Scientist: A histidine on a loop stands out in this site on elongation factor Tu, where strands mix hydrophobic and charged side chains. The binder is a nanobody of 121 residues.

The target sequence is: MKRYDVLALIELSVEVPMPKVKGVVSGYSPHHKFHQVECLVSGVHTYPDDKVLYPGMTVMAKIKFASWEFFGSEIRIGDVFEVRELDRVVGKGVVKEIF

The starting nanobody is: QVQLVESGGGLVQPGGSLRLSCAASGFTGSFDVSTWVRQAPGKGPEWIATIFGGGSTSYADSTKGRFTISRDNAKNTLYLQMTSLKPEDTALYYCARVVSSSGGDYLDEYRGPGTQVTVSS

In silico complex, binder last:
Amino acid sequence: MKRYDVLALIELSVEVPMPKVKGVVSGYSPHHKFHQVECLVSGVHTYPDDKVLYPGMTVMAKIKFASWEFFGSEIRIGDVFEVRELDRVVGKGVVKEIF
Amino acid sequence: QVQLVESGGGLVQPGGSLRLSCAASGFTGSFDVSTWVRQAPGKGPEWIATIFGGGSTSYADSTKGRFTISRDNAKNTLYLQMTSLKPEDTALYYCARVVSSSGGDYLDEYRGPGTQVTVSS
Repeated sequence: MKRYDVLALIELSVEVPMPKVKGVVSGYSPHHKFHQVECLVSGVHTYPDDKVLYPGMTVMAKIKFASWEFFGSEIRIGDVFEVRELDRVVGKGVVKEIF
Repeated sequence: QVQLVESGGGLVQPGGSLRLSCAASGFTGSFDVSTWVRQAPGKGPEWIATIFGGGSTSYADSTKGRFTISRDNAKNTLYLQMTSLKPEDTALYYCARVVSSSGGDYLDEYRGPGTQVTVSS
């Protein structure tokens, strides 16, 4: 059983009207939009050492996607995804490693 | 039609330097994320470095301190400055660059065919 599907570099945006001053921690479960995947896919982020990811910062995150078996074969190292809450893009990520 | 073309590869001795370029044509905007990836013979691809639209950068541990990612937005060109090259840096290096539409639902991702770097005496 794989605990994680990818290791990704995540940058949380500061472009939103009201940046998240609290940041996000491990367990954050946003949607993700990949170019080659038609639907949004949910996934759970795990950050190292319980790091808090604040707006404008980057972190290396391990991500477990809910529906990985249906789209994971299309994902490549270097692929970019948007991190979304509802329709709002709140960040971007780059796939560094696929487990 | 947007095209990415890498250049600047070649044969170099250990300890040498190279600067790779990834030029974009057919594009008039700016890229939101730009990444260098390399693939050595018989190995899987390896992420090397990323620069985000706001200028923040991140590097793979294997190349940190020796490689620098940068860009010239006026020329739509991404760079990888490589120094202190080692035989294990021998690989095909290619760029992946992404544009997202403002408020849109789609990402436009482009990849180039790559440029070969060979580090050997």

Colleague: That histidine is the target's H35. Numbering runs sequentially along each chain, with no antibody scheme. Every structure and binding outcome here comes from computation, and none is measured.

Scientist: Pick the word for the S58T candidate's predicted binding against the start: stronger or weaker?

Colleague: Much weaker. The binder's S58, in CDR2, rests against the target's L9, and with threonine there is no reliable pose. Threonine adds only a methyl, but it branches next to the backbone, which may be awkward here. The start remains the working design.

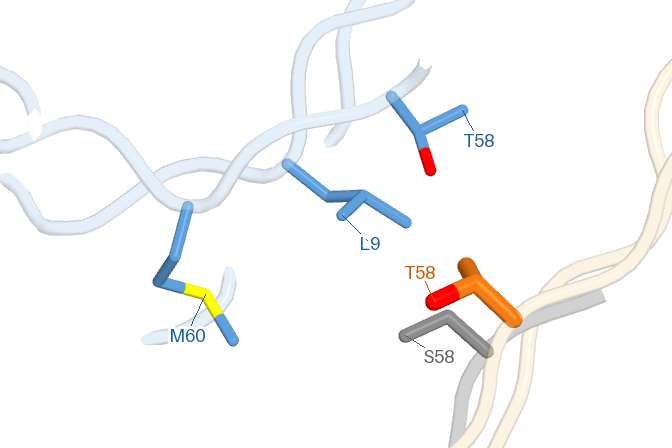
S58T is shown near target L9, T58 and M60, with the old side chain gray, the new one orange and target residues blue. Here and below, any dashes link polar atoms that lie close in one sampled model; the text follows the consensus of the predictions, so the two can differ.

Scientist: What happens to binding with D32S?

Colleague: It is predicted to go down. The binder's D32, in CDR1, lies against the target's K92, while the serine candidate has no dependable placement. Removing a negative charge beside a lysine plausibly costs some attraction, and D32 stays.

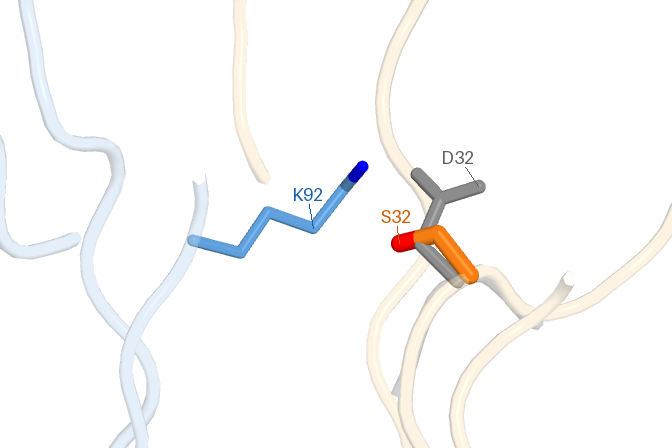
D32S is shown beside target K92.

Scientist: Is the S56W candidate worse at binding than the working design?

Colleague: Yes, far worse in the prediction. S56, in the binder's CDR2, hydrogen-bonds to the target's E11. Tryptophan replaces that small hydroxyl side chain with a bulky double ring, which may be why no convincing complex emerges.

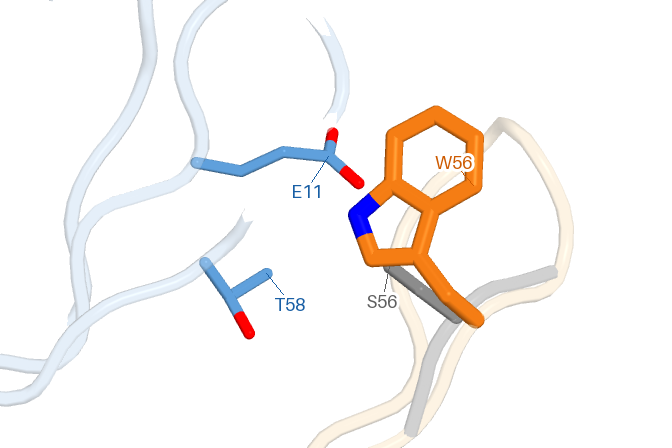
S56W is laid onto the earlier design's pose, near target E11 and T58.

Scientist: True or false: E109S would cost the nanobody some binding.

Colleague: False; it gains a great deal of predicted binding. The binder's E109, in CDR3, presses against the target's D79, putting two negative charges together. Serine instead touches the target's H35. Relief of that repulsion is the likely reason, perhaps helped by the new contact. E109S joins the working design.

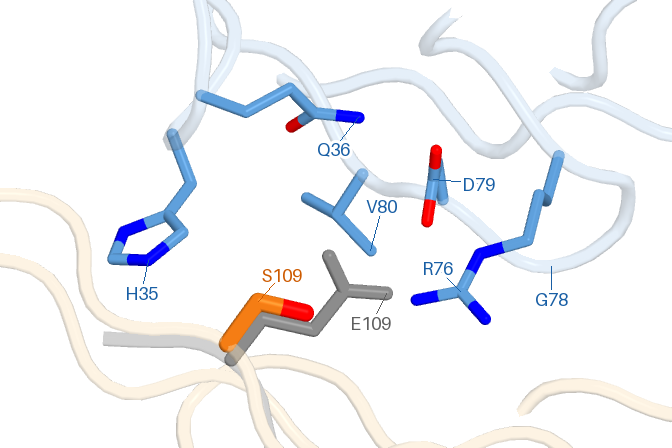
E109S is shown with target residues including H35, R76 and D79.

Scientist: Following V33W, how does the binder compare with this working design?

Colleague: It is expected to bind far worse. V33, in the binder's CDR1, sits against the target's V80 and K92, and the tryptophan candidate cannot be placed with confidence. The ring is probably too large for that space.

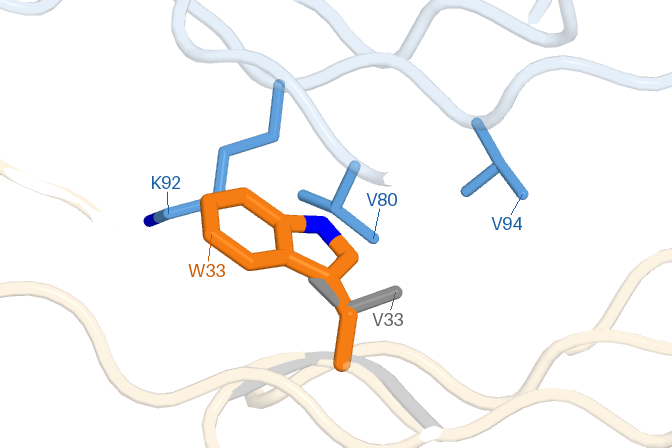
V33W is laid onto the earlier design's pose, near target V80, K92 and V94.

Scientist: Give me a call on D108S: keep, cut, or indifferent?

Colleague: Cut; predicted binding worsens. This CDR3 position only grazes the target's H35, whether it holds aspartate or serine, so the contacts don't explain the loss.

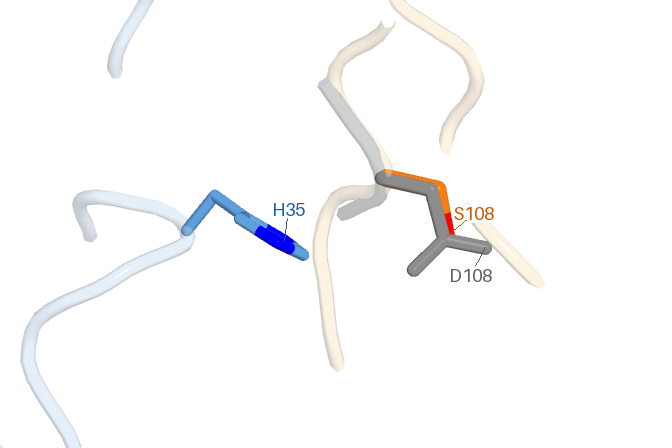
D108S is shown beside target H35.

Scientist: Stronger or weaker with V33I?

Colleague: Much weaker, by the prediction. Isoleucine keeps valine's hydrophobic character and adds just one carbon, yet the fit against the target's V80 and K92 gives way to an uncertain pose. Together with tryptophan, that suggests very little spare room.

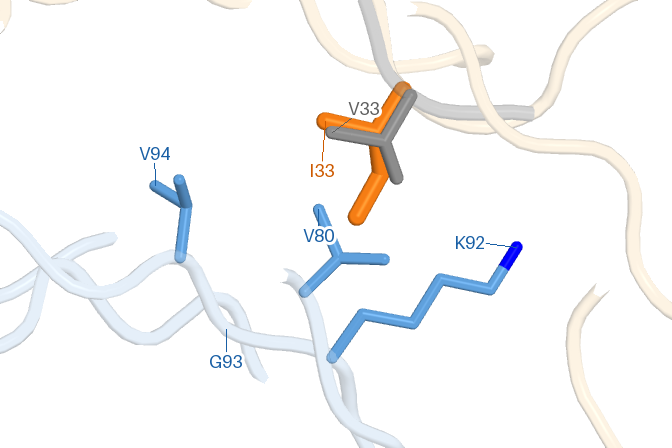
V33I is shown with target V80, K92, G93 and V94.

Scientist: What does V98R do to binding?

Colleague: Modelled binding drops sharply. The binder's V98, in CDR3, makes a hydrophobic contact with the target's V80, and arginine leaves no trustworthy pose. A long, charged side chain probably suits that patch badly, since a valine offers nothing to replace the water a charge sheds on burial.

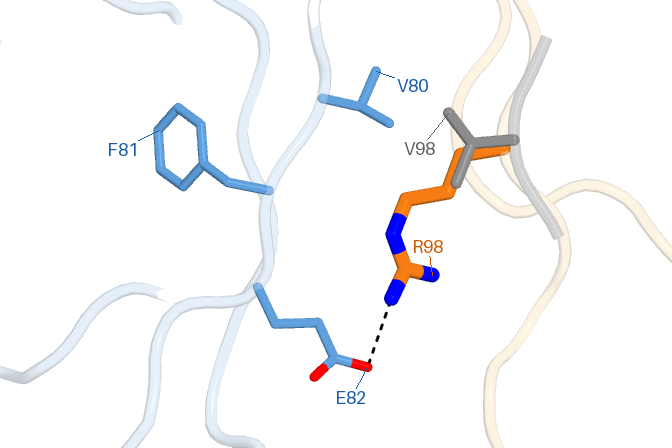
V98R is shown with target V80, F81 and E82.

Scientist: Does the F52Y candidate bind worse than the working design?

Colleague: Yes, it is predicted to be far worse. F52, in the binder's CDR2, nestles among the target's L9, E11, T58 and V94. Tyrosine keeps the ring but yields no settled complex. Its added hydroxyl may lack either room or a hydrogen-bond partner.

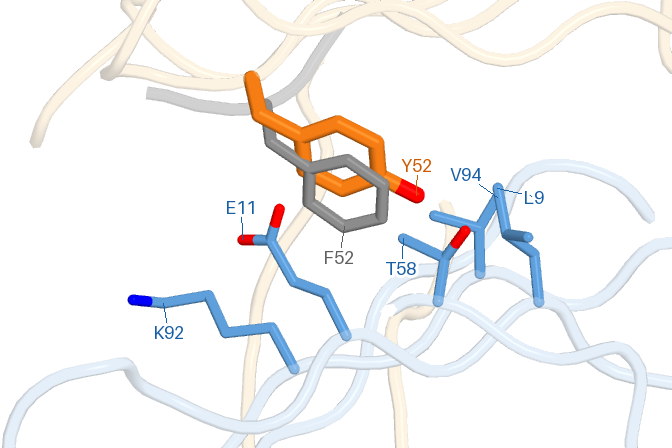
F52Y is laid onto the earlier design's pose, among target L9, E11, T58, K92 and V94.

Scientist: True or false: F52D would give up some binding.

Colleague: True, and the computed loss is large, with no reliable pose. Aspartate removes the broad ring that covers the target's L9 and V94, and would bring a negative charge near its E11. Either could contribute.

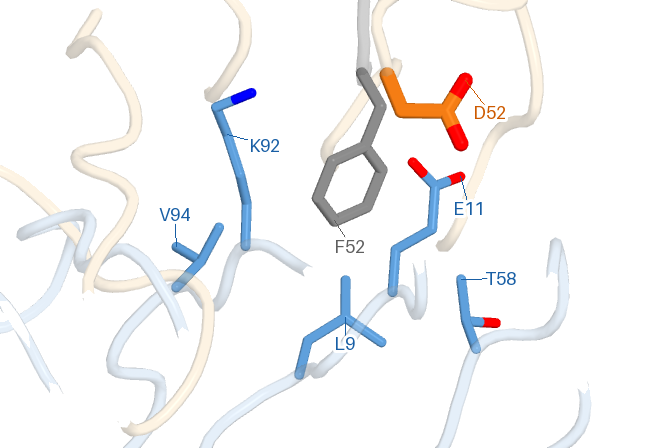
F52D is laid onto the earlier design's pose, among target L9, E11, T58, K92 and V94.

Scientist: After F52L, how does binding compare with the working design?

Colleague: It is modelled as far worse, and the placement is again uncertain. Leucine is hydrophobic too, so greasiness alone seems insufficient. The patch around the target's L9 and V94 appears to need phenylalanine's flat shape and reach.

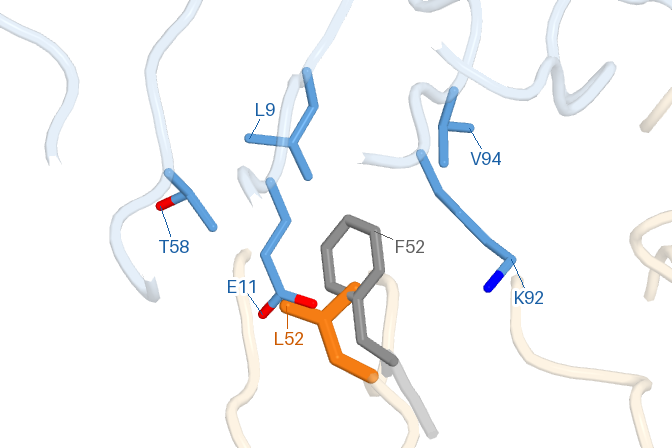
F52L is laid onto the earlier design's pose, among target L9, E11, T58, K92 and V94.

Scientist: Your call on V33T: keep, cut, or indifferent?

Colleague: Keep; predicted binding improves greatly. Threonine retains the contact with the target's V80 but no longer touches its K92, which now forms a salt bridge with the binder's D32. Elsewhere, the binder's L107 stops packing against the target's H35, though their backbone hydrogen bond remains. Unlike isoleucine or tryptophan, threonine is about valine's size, so it plausibly fits the same space while giving the charged pair a more polar neighbor. The working design now carries E109S and V33T.

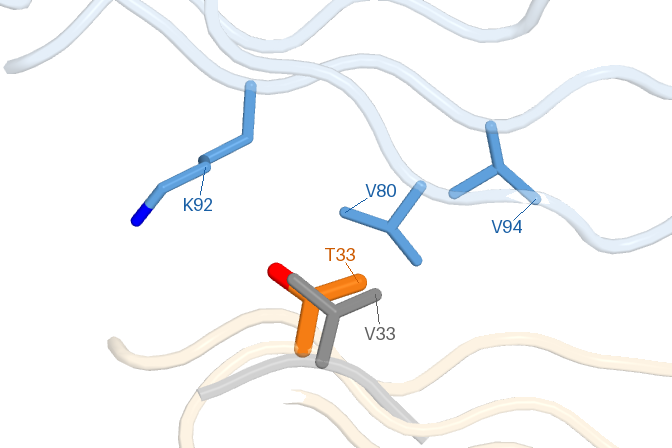
V33T is shown with target V80, K92 and V94.

Scientist: Which word fits binding with T35Y, stronger or weaker?

Colleague: Weaker, by a wide predicted margin. T35, in the binder's CDR1, touches the target's V94 in the working design. With tyrosine no credible arrangement appears, perhaps because a large ring holds the two surfaces apart.

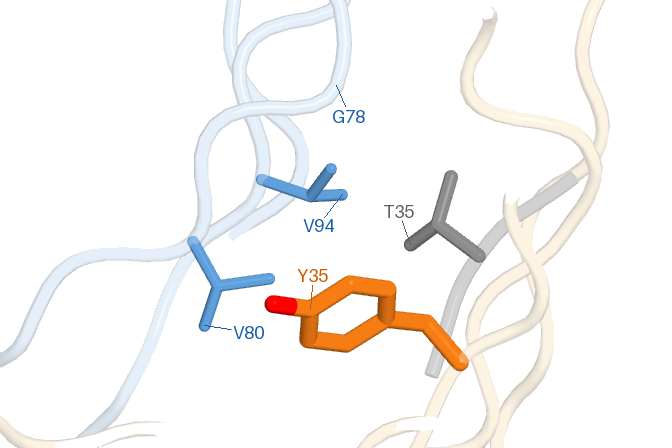
T35Y is shown with target G78, V80 and V94.

Scientist: What happens with F52D now that the binder has T33?

Colleague: Binding is again expected to fall steeply. F52 now reaches the target's K92 as well as L9, E11, T58 and V94, and aspartate gives no secure pose. Any attraction to that lysine seems unable to make up for losing the ring.

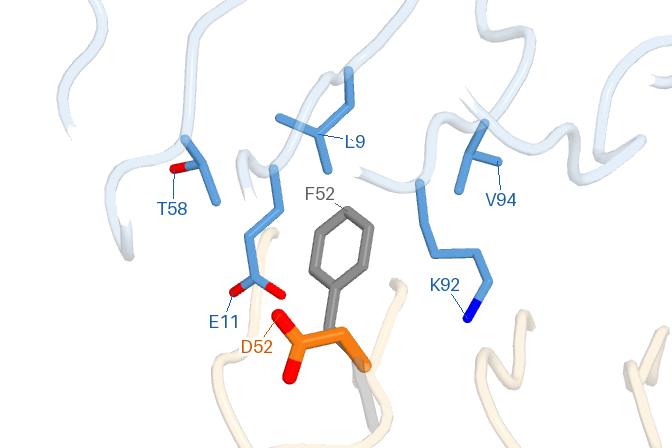
F52D is overlaid on the earlier design's pose, with target L9, E11, T58, K92 and V94.

Scientist: And on this background, is F52Y worse than the working design?

Colleague: Yes, computed binding is far worse. The phenylalanine's broad set of contacts again gives way to an unresolved pose. The same result with either valine or threonine at binder position 33 suggests that the hydroxyl itself is the difficulty. F52 stays.

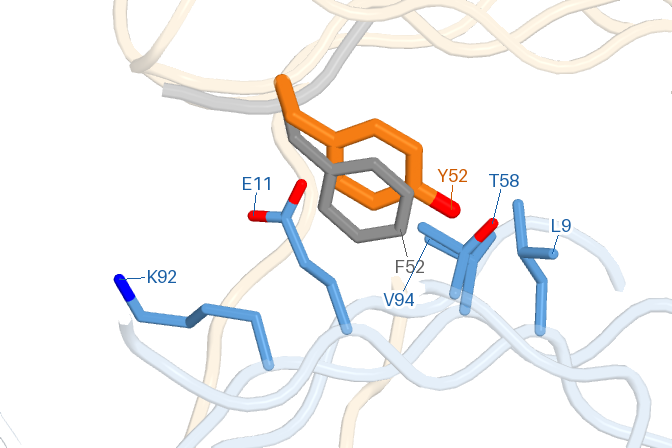
F52Y is overlaid on the earlier design's pose, with target L9, E11, T58, K92 and V94.

Scientist: True or false: L107H would cost some binding.

Colleague: True; much of the predicted binding is lost. L107, in the binder's CDR3, lies against the target's K33, F34, F81 and E82 and makes a backbone hydrogen bond to H35. Histidine only brushes H35 and E82, and the binder's G104 also loses its backbone hydrogen bond to the target's R84. Leucine probably anchors this stretch of loop in a way the more polar ring cannot.

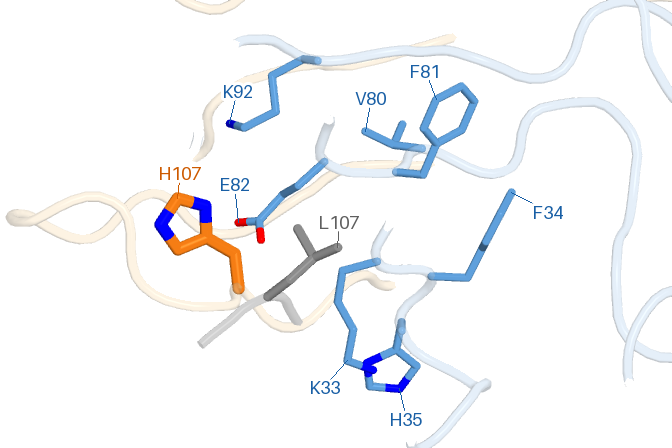
L107H is shown with target residues including K33, F34, H35, F81 and E82.

Scientist: Following S58Y, how does the candidate compare with the working design?

Colleague: It is predicted to bind comparably. Tyrosine keeps the contact with the target's L9 and adds packing and a hydrogen bond to the target's T58, but the binder's F52 loses its own contact with that threonine. Gain and loss may cancel, and S58 stays. Since a large ring is tolerated, the trouble with S58T may be branching more than size, though the two edits sit on different backgrounds.

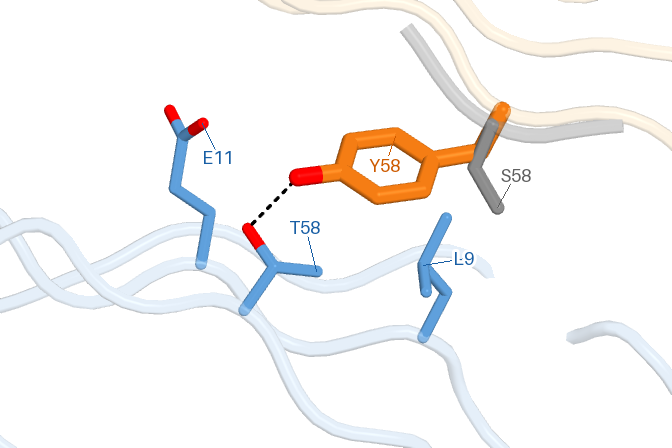
S58Y is shown with target L9, E11 and T58.

Scientist: Keep, cut, or indifferent on D32W?

Colleague: Cut; modelled binding worsens greatly. The binder's D32 forms a salt bridge with the target's K92, which tryptophan cannot do, and the candidate has no well-defined pose. Serine and tryptophan both remove the charge and both fare worse, which points to the acid as the useful feature.

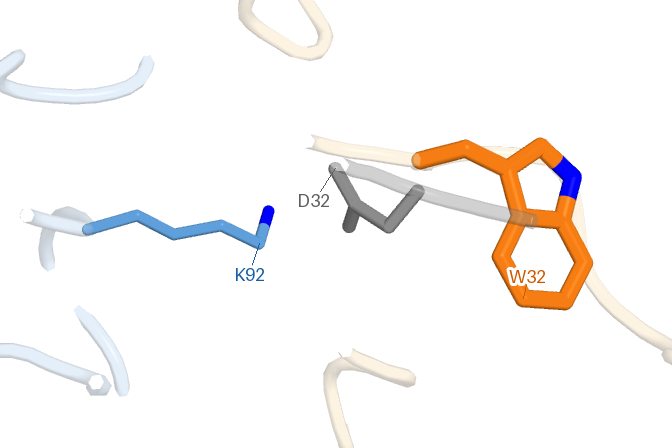
D32W is shown beside target K92.

Scientist: Which design comes out best overall?

Colleague: The one carrying V33T and E109S. It is predicted to bind far better than the start, and its interface is modelled with confidence.

Its sequence is: QVQLVESGGGLVQPGGSLRLSCAASGFTGSFDTSTWVRQAPGKGPEWIATIFGGGSTSYADSTKGRFTISRDNAKNTLYLQMTSLKPEDTALYYCARVVSSSGGDYLDSYRGPGTQVTVSS

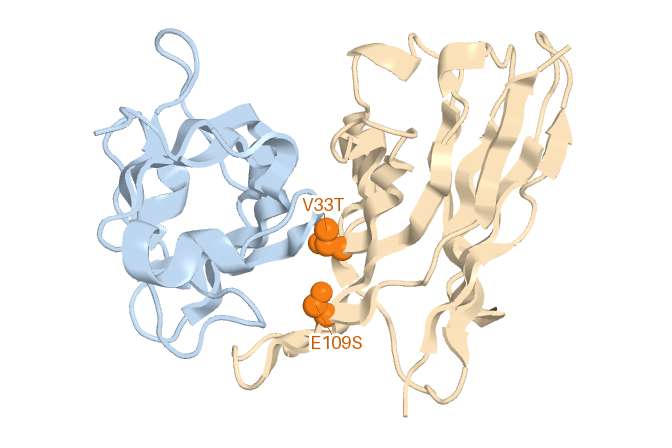
The whole final complex shows the target in pale blue and the binder in pale orange, with the V33T and E109S side chains as orange spheres.

Scientist: So what does this target want from a binder?

Colleague: The predictions favor two hydrophobic anchors on the binder: phenylalanine at 52, over the target's L9 and V94, and leucine at 107, against its F34 and F81. Near the target's V80 and V94 they favor compact side chains, namely the binder's T33, T35 and V98.

Among polar positions, they favor aspartate at binder position 32 to pair with the target's K92, serine at 56 to hydrogen-bond to its E11, and a small, neutral serine at 109 beside its H35. The binder's framework also makes contacts, though no edit tests them: P45 with the target's I77, W47 with its K96, and R111 through a salt bridge to its D79.

On the binder, the predictions argue against an acid facing the target's D79, extra bulk at 33, 35 or 56, arginine at 98, histidine at 107, and giving up the aspartate at 32 or 108. Position 58 accepts serine or tyrosine. Even edits that look conservative need care, since S58T, V33I and F52Y each add a single heavy atom and each bring a large predicted loss.